Scientist: The target is a class II aldolase/adducin N-terminal domain-containing protein from the FCB group, or possibly one domain of it: MVIQKWTAKMKPMQRPEFIETLKELNHLYRKHGRVVWSRVHNELYGGHVIFMERDFPDIQTLDTDETHSLEPDIFETKVRLLESVVPGSVVVTHYHAVDMA

The starting binder is a nanobody: QVQLVETGGGLVQTGGSLRLSCKASGRTLDAYDMGWFRQAPGKERDFVAKIIGFTGRITYADSVKGRFTISRDNASNMVYLLMNNLKPEDTAVYYCAAGKYSRGDGTTPESYDYWGQGTQVTVSS

Folding the sequences together gives this model.
């Protein structure tokens, strides 16, 4: 299992707009057969950090999902989402899930 | 609309290094797929490297893997190409490109909507 984690610092007072826009992005992702963002969390103390994750069975599935056709509504929604975060604060990391059994 | 301006080209000896810069004007550069291409005289524009929008995944052409590094500074709307261990076959005009939508795997010029004017890199023996 591969986990993609997207992290950013929110601009002041932008969290409600970010969440509404992310719900729209996930709606569009479902419409186009894309893997949706889940496990959306705000930092409890110390800042306006938000992160979200999505899971893939393997790296090949991730690569296929990120190679997508012309989807202007997704692009425009991503632009709106990014306007709610501090420029340059987006960090994306990838993990292999470790089996702890 | 996005306007792209490349800088940092020049003459360098084999084994040398250069860093190309691409300044993008416009909003939310981090939403765009960004790529570097190069064109030798009489040839088509060849893929060098890309960073996709939003998630930032990076891909390199096999011929430059391990030698070239693409990076992006979204706070300054800059994309860079650090080129190490340069060879005479790296001589070309280097172009920065930006795309709103993925078309295919993003390794052809048709995948990109906006282009800079290019910067010449010449690698001497």
């Amino acid at each position: 299992m591969v986990i993609q984690k997207w992290t950013a610092k929110m601009k002041p007072m932008q969290r409600p707009e970010f969440i509404e826009t992310l719900k729209e992005l996930n709606h569009l992702y479902r419409k186009h057969g894309r893997v949706v963002w889940s496990r959306v969390h705000n930092e409890l103390y110390g800042g306006h950090v938000i992160f979200m994750e999505r899971d893939f069975p393997d790296i090949q599935t991730l690569d296929t999902d990120e190679t997508h056709s012309l989807e202007p509504d997704i692009f425009e929604t991503k632009v709106r989402l990014l306007e709610s975060v501090v420029p340059g604060s987006v960090v994306v990391t990838h993990y292999h899930a470790v089996d702890m059994a | 609309q996005v306007q792209l301006v490349e800088t940092g080209g020049g003459l360098v000896q084999t084994g040398g290094s250069l860093r190309l810069s691409c300044k993008a004007s416009g909003r939310t550069l981090d939403a765009y797929d960004m790529g570097w291409f190069r064109q030798a005289p009489g040839k088509e524009r060849d893929f060098v490297a890309k960073i996709i929008g939003f998630t930032g995944r990076i891909t390199y052409a096999d011929s430059v893997k391990g030698r070239f590094t693409i990076s992006r500074d979204n706070a300054s709307n800059m994309v860079y190409l650090l080129m190490n261990n340069l060879k005479p076959e790296d001589t070309a005009v280097y172009y920065c490109a930006a795309g709103k939508y993925s078309r295919g795997d993003g390794t052809t010029p048709e995948s990109y909507d906006y282009w800079g004017q290019g910067t010449q890199v010449t690698v001497s023996s």

Where do they meet?

Colleague: The site spans the target's helices between Ile59 and Glu83, strand residues including Gln4, Trp6, Met52 and His94, and loop residues such as Trp37 and Leu70. The nanobody's CDR1 lies against target Phe75, Val79, Leu82 and Glu83, CDR2 reaches from Trp6 to Asp63 and Glu66, and CDR3 sits near Leu70 and Pro72. Numbering runs sequentially along each chain, without an antibody scheme. All structures and outcomes here come from computation, and nothing has been measured.

Scientist: Take R57W in CDR2. Arg57 forms a salt bridge with the target's Asp63 and rests against Glu66. What happens?

Colleague: Predicted binding is much stronger, and this mutant becomes the incumbent, the design to build on and compare against. Trp57 hydrogen-bonds to Asp63, still meets Glu66, and adds target Ile59, Leu62 and His94. The indole probably suits this mixed surface because its broad face covers nonpolar atoms while its NH serves the acid.

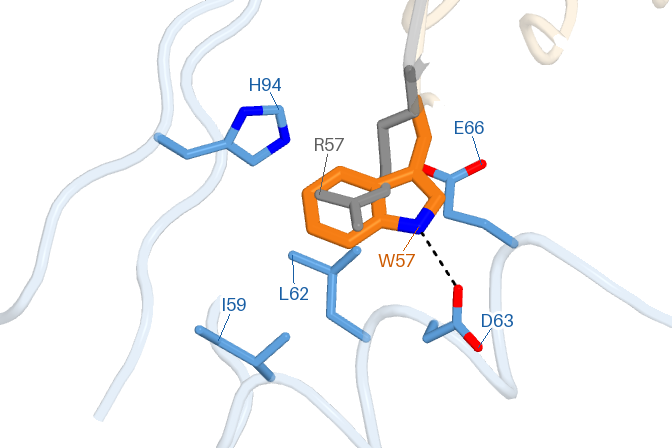
R57W beside target Ile59, Leu62, Asp63, Glu66 and His94, with the old side chain gray, the new one orange and target residues blue. Each close-up shows one of several predicted models, with close polar atoms joined by dashes; only those that persist from model to model count as bonds in the text.

Scientist: What about Y101D in CDR3? In the incumbent, Tyr101 only grazes target Leu70.

Colleague: It comes out behind in the prediction. Asp101 gains a salt bridge with target Lys78, but the binder's Thr28 and Ala31 lose packing against the helix carrying Val79. An exposed ion pair may not repay that loss.

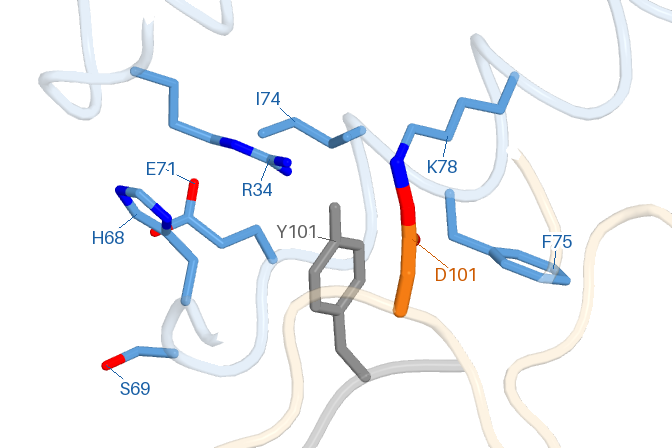
Y101D with target His68, Glu71, Phe75 and Lys78.

Scientist: And D30K+W57Y? Asp30 in CDR1 leans on target Leu82, and Trp57 covers the patch around Leu62.

Colleague: The pair is predicted to destabilize the complex greatly. Lys30 still touches Leu82, and Tyr57 keeps a hydrogen bond to Asp63, but it misses target Ile59 and His94. CDR1 also sheds some packing. The smaller ring is a plausible cause, though the charge reversal could contribute.

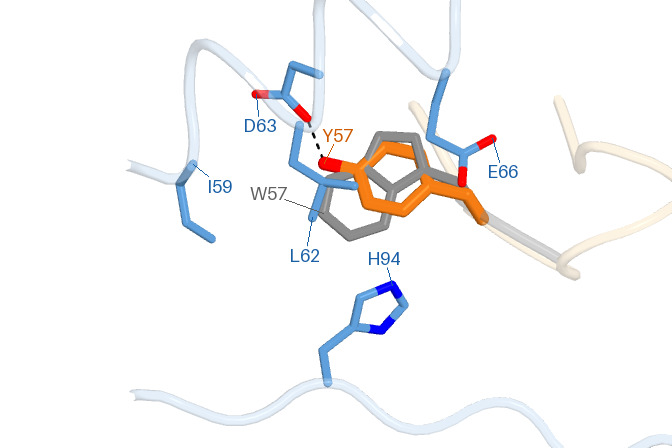
W57Y with target Ile59, Leu62, Asp63, Glu66 and His94.

Scientist: Ala31 in CDR1 sits against the target's Phe75 and Val79. How does A31H fare?

Colleague: Predicted binding is weaker. His31 touches the same residues, while the binder's Thr28 comes away from Val79 and Leu82. The larger side chain may prop the loop off the helix.

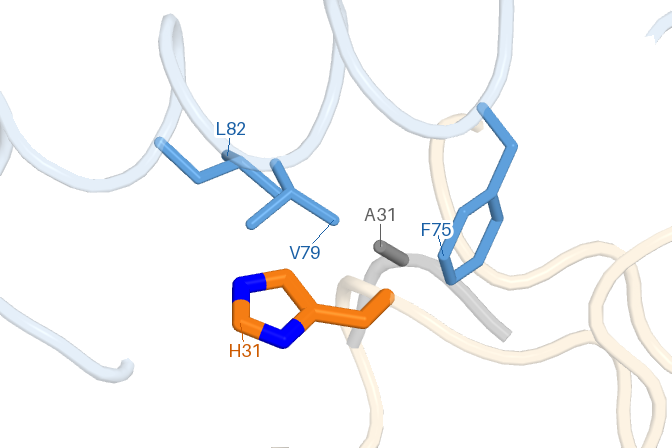
A31H with target Phe75, Val79 and Leu82.

Scientist: Consider W57R+I58T+G106Y+T108E. Of the old residues, only Trp57 has steady contacts, on the Leu62 patch.

Colleague: That mutant comes out far behind in the prediction. Arg57 pairs with target Asp63 and Glu66 but misses Ile59, Tyr106 reaches target Thr67, and the other two stay clear. Since tryptophan beat arginine in a direct comparison, the reversal probably explains much of this, despite the salt bridges.

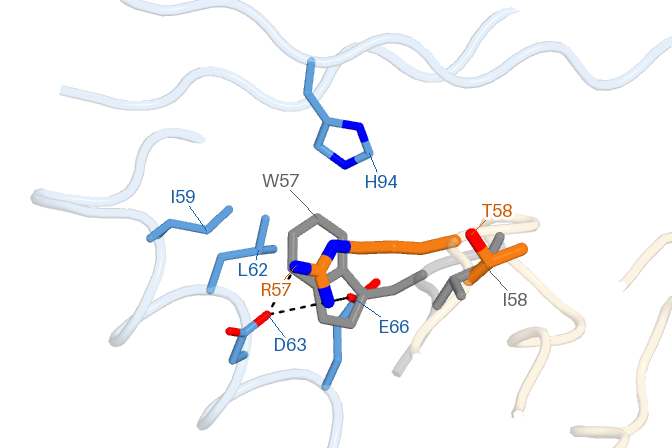
W57R and I58T with target Ile59, Leu62, Asp63, Glu66 and His94.

Scientist: What does D30A+T55I do? Asp30 touches target Leu82, while Thr55 in CDR2 nestles against Gln4, Trp37 and Glu66 and hydrogen-bonds to that glutamate.

Colleague: Predicted binding is much weaker, and no reliable placement of the binder emerges. Isoleucine lacks the hydroxyl that could satisfy Glu66, which may matter, but the two mutations cannot be separated.

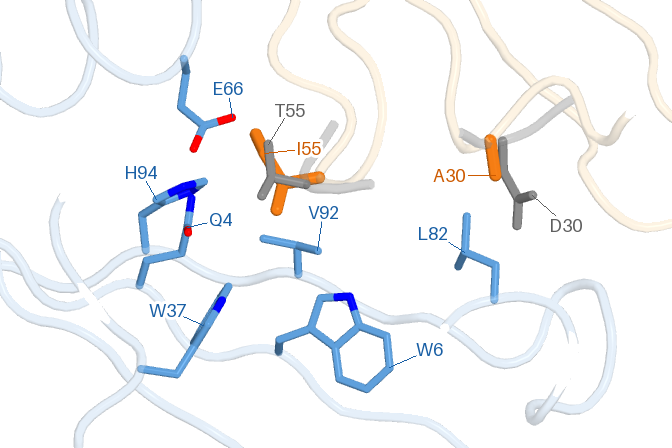
T55I and D30A with target Gln4, Trp37, Glu66 and Leu82.

Scientist: Phe54 in CDR2 sits among target Trp6, Trp37, Met52, Lys78, Leu81 and Leu82, and its backbone hydrogen-bonds to Trp6. What about F54T?

Colleague: It is predicted to destabilize the complex severely, leaving the binding geometry uncertain. Threonine is small and partly polar, so it would likely leave this hydrophobic pocket largely empty.

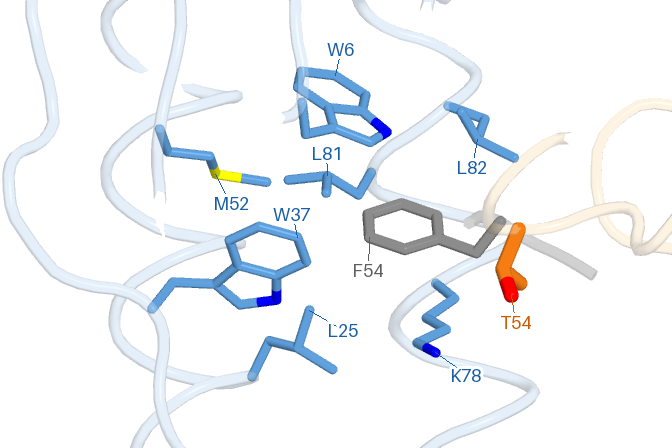
F54T with target Trp6, Trp37, Met52, Lys78, Leu81 and Leu82.

Scientist: And T55R, replacing the threonine that hydrogen-bonds to target Glu66?

Colleague: It falls far behind in the prediction, with no trustworthy bound structure. Arginine could in principle pair with Glu66, but the space beside target Gln4 and Trp37 may be too tight. Together with the isoleucine mutant, this suggests a need for something small and polar.

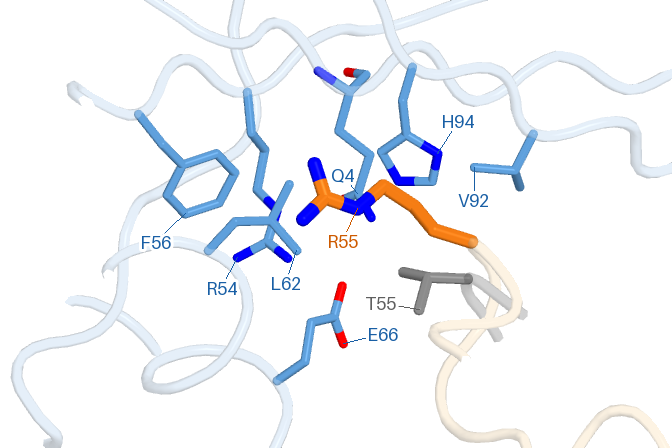
T55R, laid onto the earlier design's pose, with target Gln4, Arg54, Glu66 and His94.

Scientist: How about D30N+F54L+K100R+Y101T? Asp30 touches target Leu82, Phe54 fills the pocket, Lys100 lies on Phe75, and Tyr101 brushes Leu70.

Colleague: Predicted binding is far weaker. Asn30 and Arg100 keep the old partners, and Thr101 meets target Pro72. Leu54 retains the backbone bond to Trp6 but no longer reaches Trp37, Met52 or Leu81. An underfilled pocket is the likeliest cause, although the other mutations may share in it.

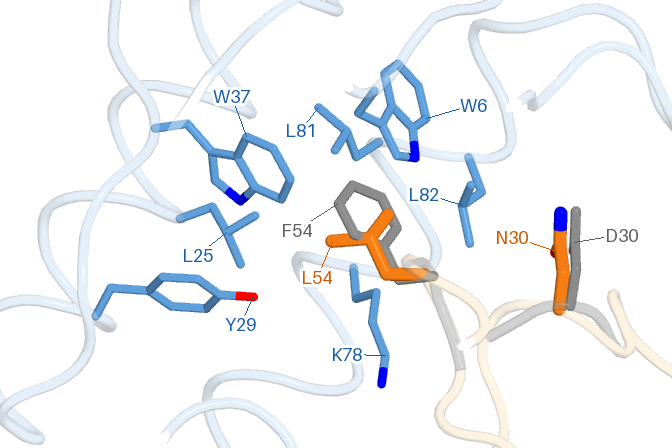
F54L and D30N with target Trp6, Trp37, Lys78, Leu81 and Leu82.

Scientist: Take T28I+W57R. Thr28 in CDR1 rests on target Val79 and Leu82, and Trp57 on the Leu62 patch.

Colleague: This is predicted to destabilize the complex substantially. Ile28 touches target Leu82 and Glu83, while Arg57 regains the Asp63 salt bridge but misses His94. Losing the indole could account for the result, so it says little about Ile28.

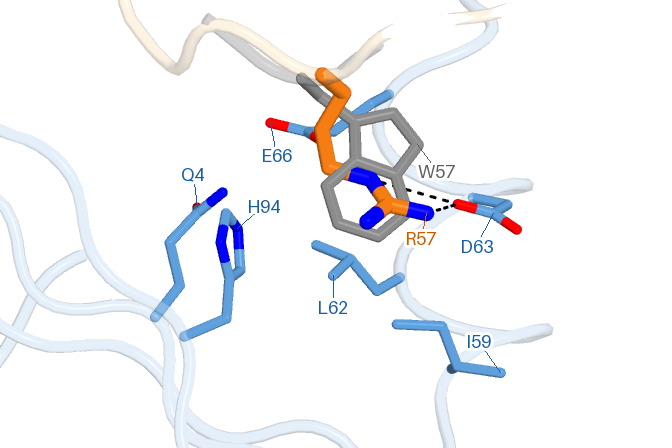
W57R with target Ile59, Leu62, Asp63, Glu66 and His94.

Scientist: Gly53 in CDR2 makes only marginal contact with target Lys78. What does G53R do?

Colleague: Predicted binding is much weaker, and the nanobody finds no convincing position. Arginine would put bulk and positive charge near Lys78. Glycine may also allow a backbone shape that seats the neighbouring Phe54.

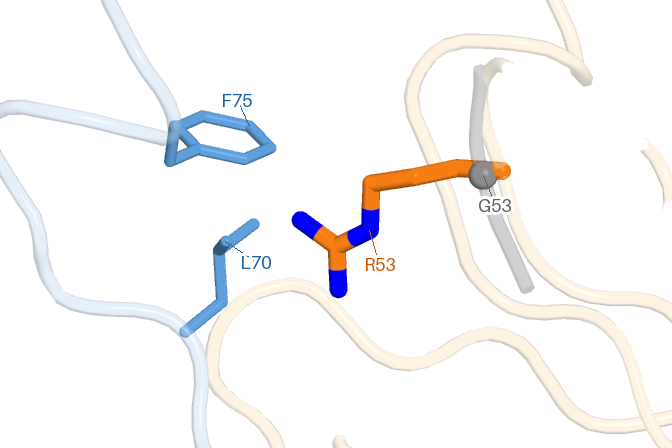
G53R with target Leu70 and Phe75.

Scientist: What about T28I+D30E+D33N+S111D? Thr28 touches target Val79 and Leu82, Asp30 touches Leu82, and Asp33 and Ser111 have no lasting contact.

Colleague: It comes out ahead in the prediction and becomes the incumbent, with all four mutations carried forward. Ile28 keeps Val79 and Leu82 and adds target Glu83, while the longer Glu30 extends to Val90. Asn33 and Asp111 remain off the interface. Fuller packing by CDR1 is a reasonable explanation, but no single mutation can be credited.

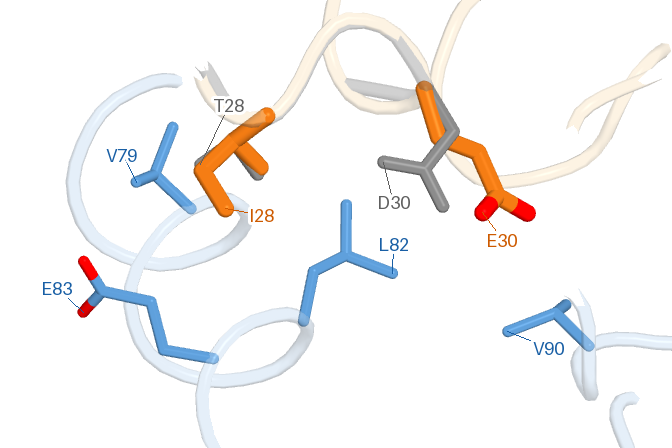
T28I and D30E with target Val79, Leu82, Glu83 and Val90.

Scientist: And L29I+T108S? Neither Leu29 in CDR1 nor Thr108 in CDR3 touches the target consistently.

Colleague: Predicted binding is essentially unchanged, so the incumbent stays. The new residues make no steady contact either, as might be expected of conservative swaps away from the interface.

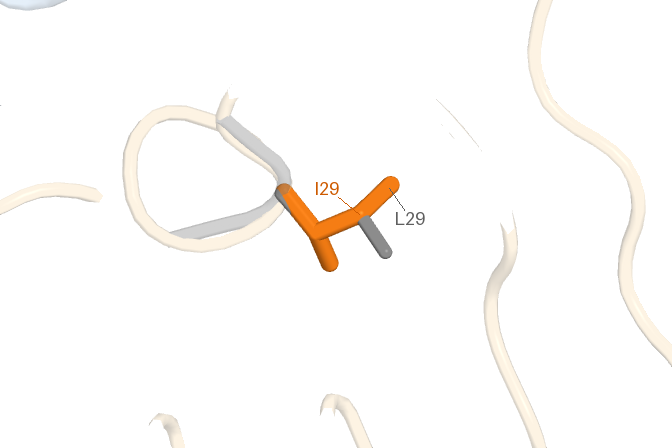
L29I, with no target residue close enough to be drawn.

Scientist: Consider F54T+Y101K. Phe54 occupies the pocket, and Tyr101 now lies against target Leu70, Glu71 and Pro72.

Colleague: The mutant lands far behind in the prediction, without a dependable structure for the complex. F54T did much the same alone, so the lysine's effect cannot be read.

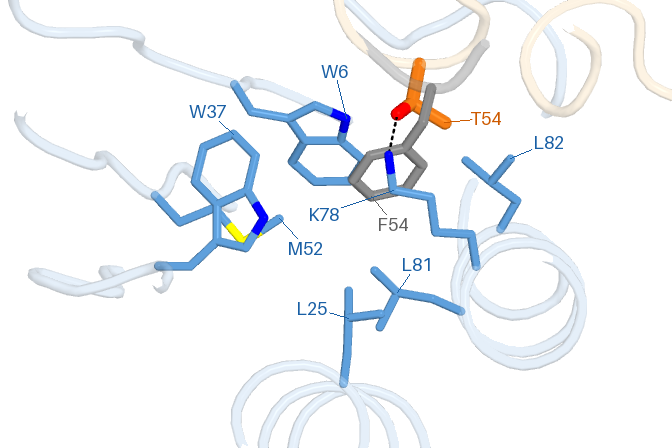
F54T with target Trp6, Trp37, Met52, Lys78, Leu81 and Leu82.

Scientist: How does F54V+T59S fare? It changes the same phenylalanine and the binder's Thr59, which skims target Asp63 and Thr67.

Colleague: It is predicted to destabilize the complex greatly, and how the two would fit together is unclear. Valine is hydrophobic but short. As with leucine, that suggests the pocket needs size and shape as well, though Ser59 may play a part.

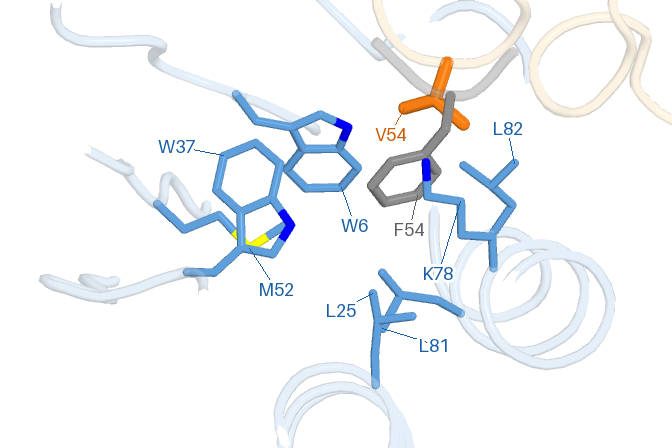
F54V with target Trp6, Trp37, Met52, Lys78, Leu81 and Leu82.

Scientist: What of E30V+I52N+F54D+G106T? Glu30 touches target Leu82 and Val90, Phe54 is in the pocket, and Ile52 and Gly106 just graze Glu66 and Thr67, respectively.

Colleague: Predicted binding is far weaker, with no credible bound arrangement. Burying Asp54 among nonpolar side chains should be costly, and that could mask whatever the other mutations do.

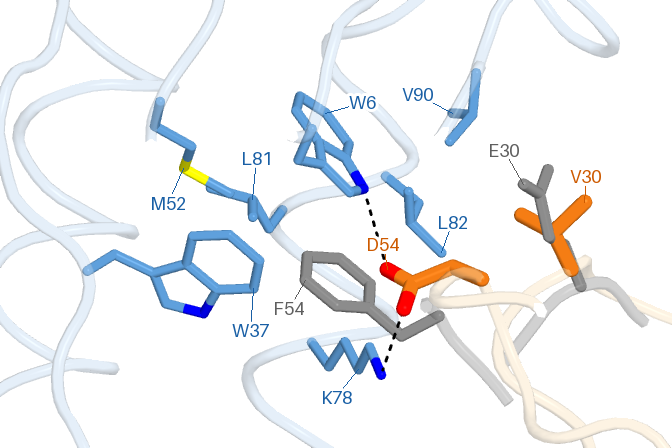
F54D and E30V with target Trp6, Trp37, Met52, Leu82 and Val90.

Scientist: Take N33D+I52F. Asn33 has no steady partner, and Ile52 in CDR2 only brushes target Glu66.

Colleague: It comes out about level in the prediction, and the incumbent stays. Asp33 makes no steady contact, Phe52 lies against target Glu66 and Thr67, and the binder's Glu30 gains hydrogen bonds to the target backbone at Gly88 and Ser89. The added contacts bring no evident benefit, and the structure does not show why.

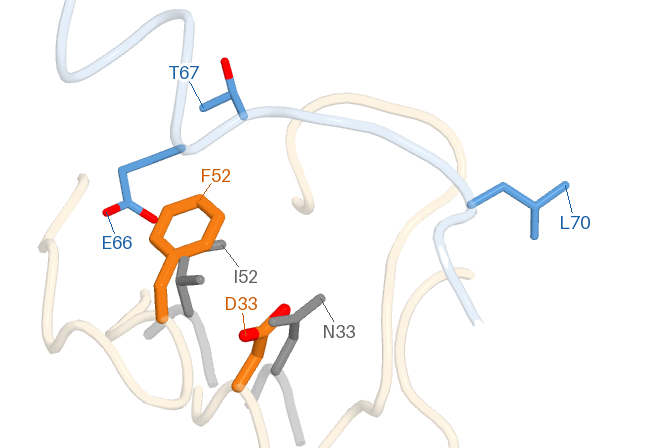
I52F and N33D with target Glu66, Thr67 and Leu70.

Scientist: And Y32H+I52V? Tyr32 in CDR1 rests on target Phe75, and Ile52 is at the edge of Glu66.

Colleague: Predicted binding is weaker. His32 and Val52 have the same partners as before, so the contacts do not explain it. Histidine may cover Phe75 less well, but that is a guess.

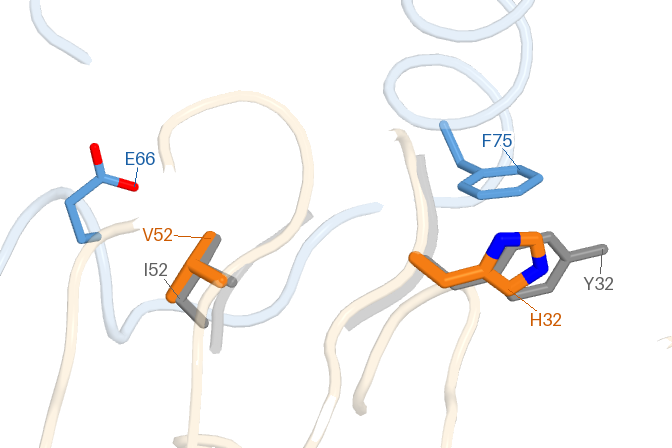
Y32H and I52V with target Glu66 and Phe75.

Scientist: What about G106L+T108S in CDR3? Gly106 hardly reaches target Thr67, and Thr108 has no regular contact.

Colleague: The pair is predicted to stabilize the complex, and it becomes the incumbent. Leu106 settles against target Leu70, and the binder's Ser102 gains a backbone-to-backbone hydrogen bond with that same residue. Ser108 stays clear of the target and was part of a neutral mutant earlier, so the leucine is the likelier cause, perhaps steadying CDR3 through nonpolar contact.

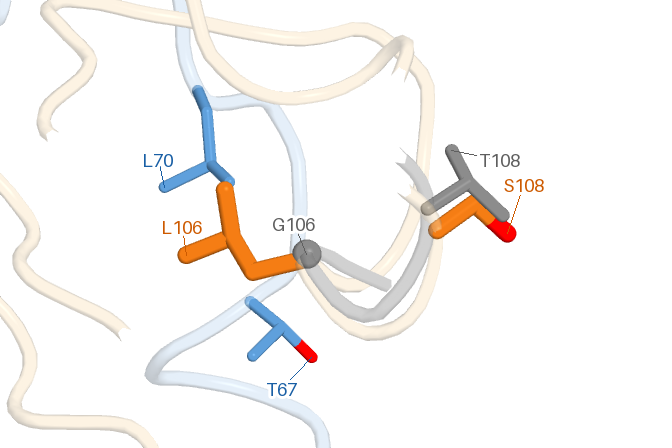
G106L and T108S with target Thr67 and Leu70.

Scientist: Which design is best overall?

Colleague: That one, which carries T28I+D30E+D33N+R57W+G106L+T108S+S111D. Its predicted binding is much stronger than the starting nanobody's, and its interface is modelled with confidence.

Its sequence is: QVQLVETGGGLVQTGGSLRLSCKASGRILEAYNMGWFRQAPGKERDFVAKIIGFTGWITYADSVKGRFTISRDNASNMVYLLMNNLKPEDTAVYYCAAGKYSRGDLTSPEDYDYWGQGTQVTVSS

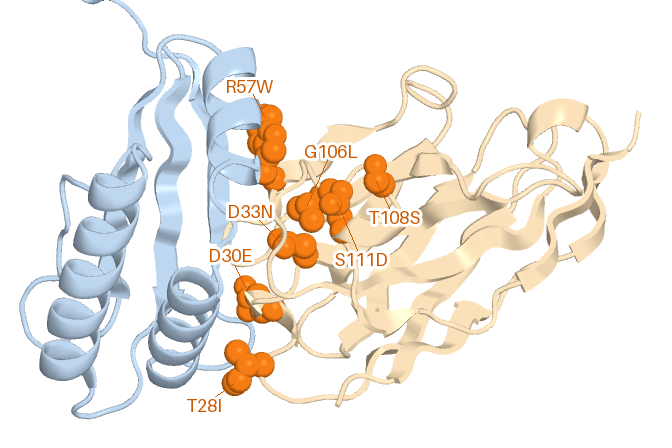
The whole final complex, with the target pale blue, the binder pale orange and side chains that differ from the start as orange spheres.

Scientist: So what does this target want from a binder?

Colleague: The predictions favor an interface built on CDR2. Phe54 fills the hydrophobic pocket lined by target Trp6, Trp37, Met52 and Leu81, and every mutant that replaces it falls far behind. Beside it, they favor glycine at binder position 53 and a small hydrogen-bonding threonine at 55, facing target Glu66. At 57 they favor tryptophan, which covers the target's Ile59, Leu62 and His94 while hydrogen-bonding to Asp63.

Around that core, they favor close packing of CDR1 on the target's Phe75 to Glu83 helix, with a small Ala31 and an aromatic Tyr32. Ile28 and Glu30 appear useful there, as does Leu106 against target Leu70, although each arrives with other mutations.

They argue against smaller or charged residues at binder position 54, added bulk at 31, 53 or 55, and giving up an aromatic ring at 57 or 101 for a salt bridge.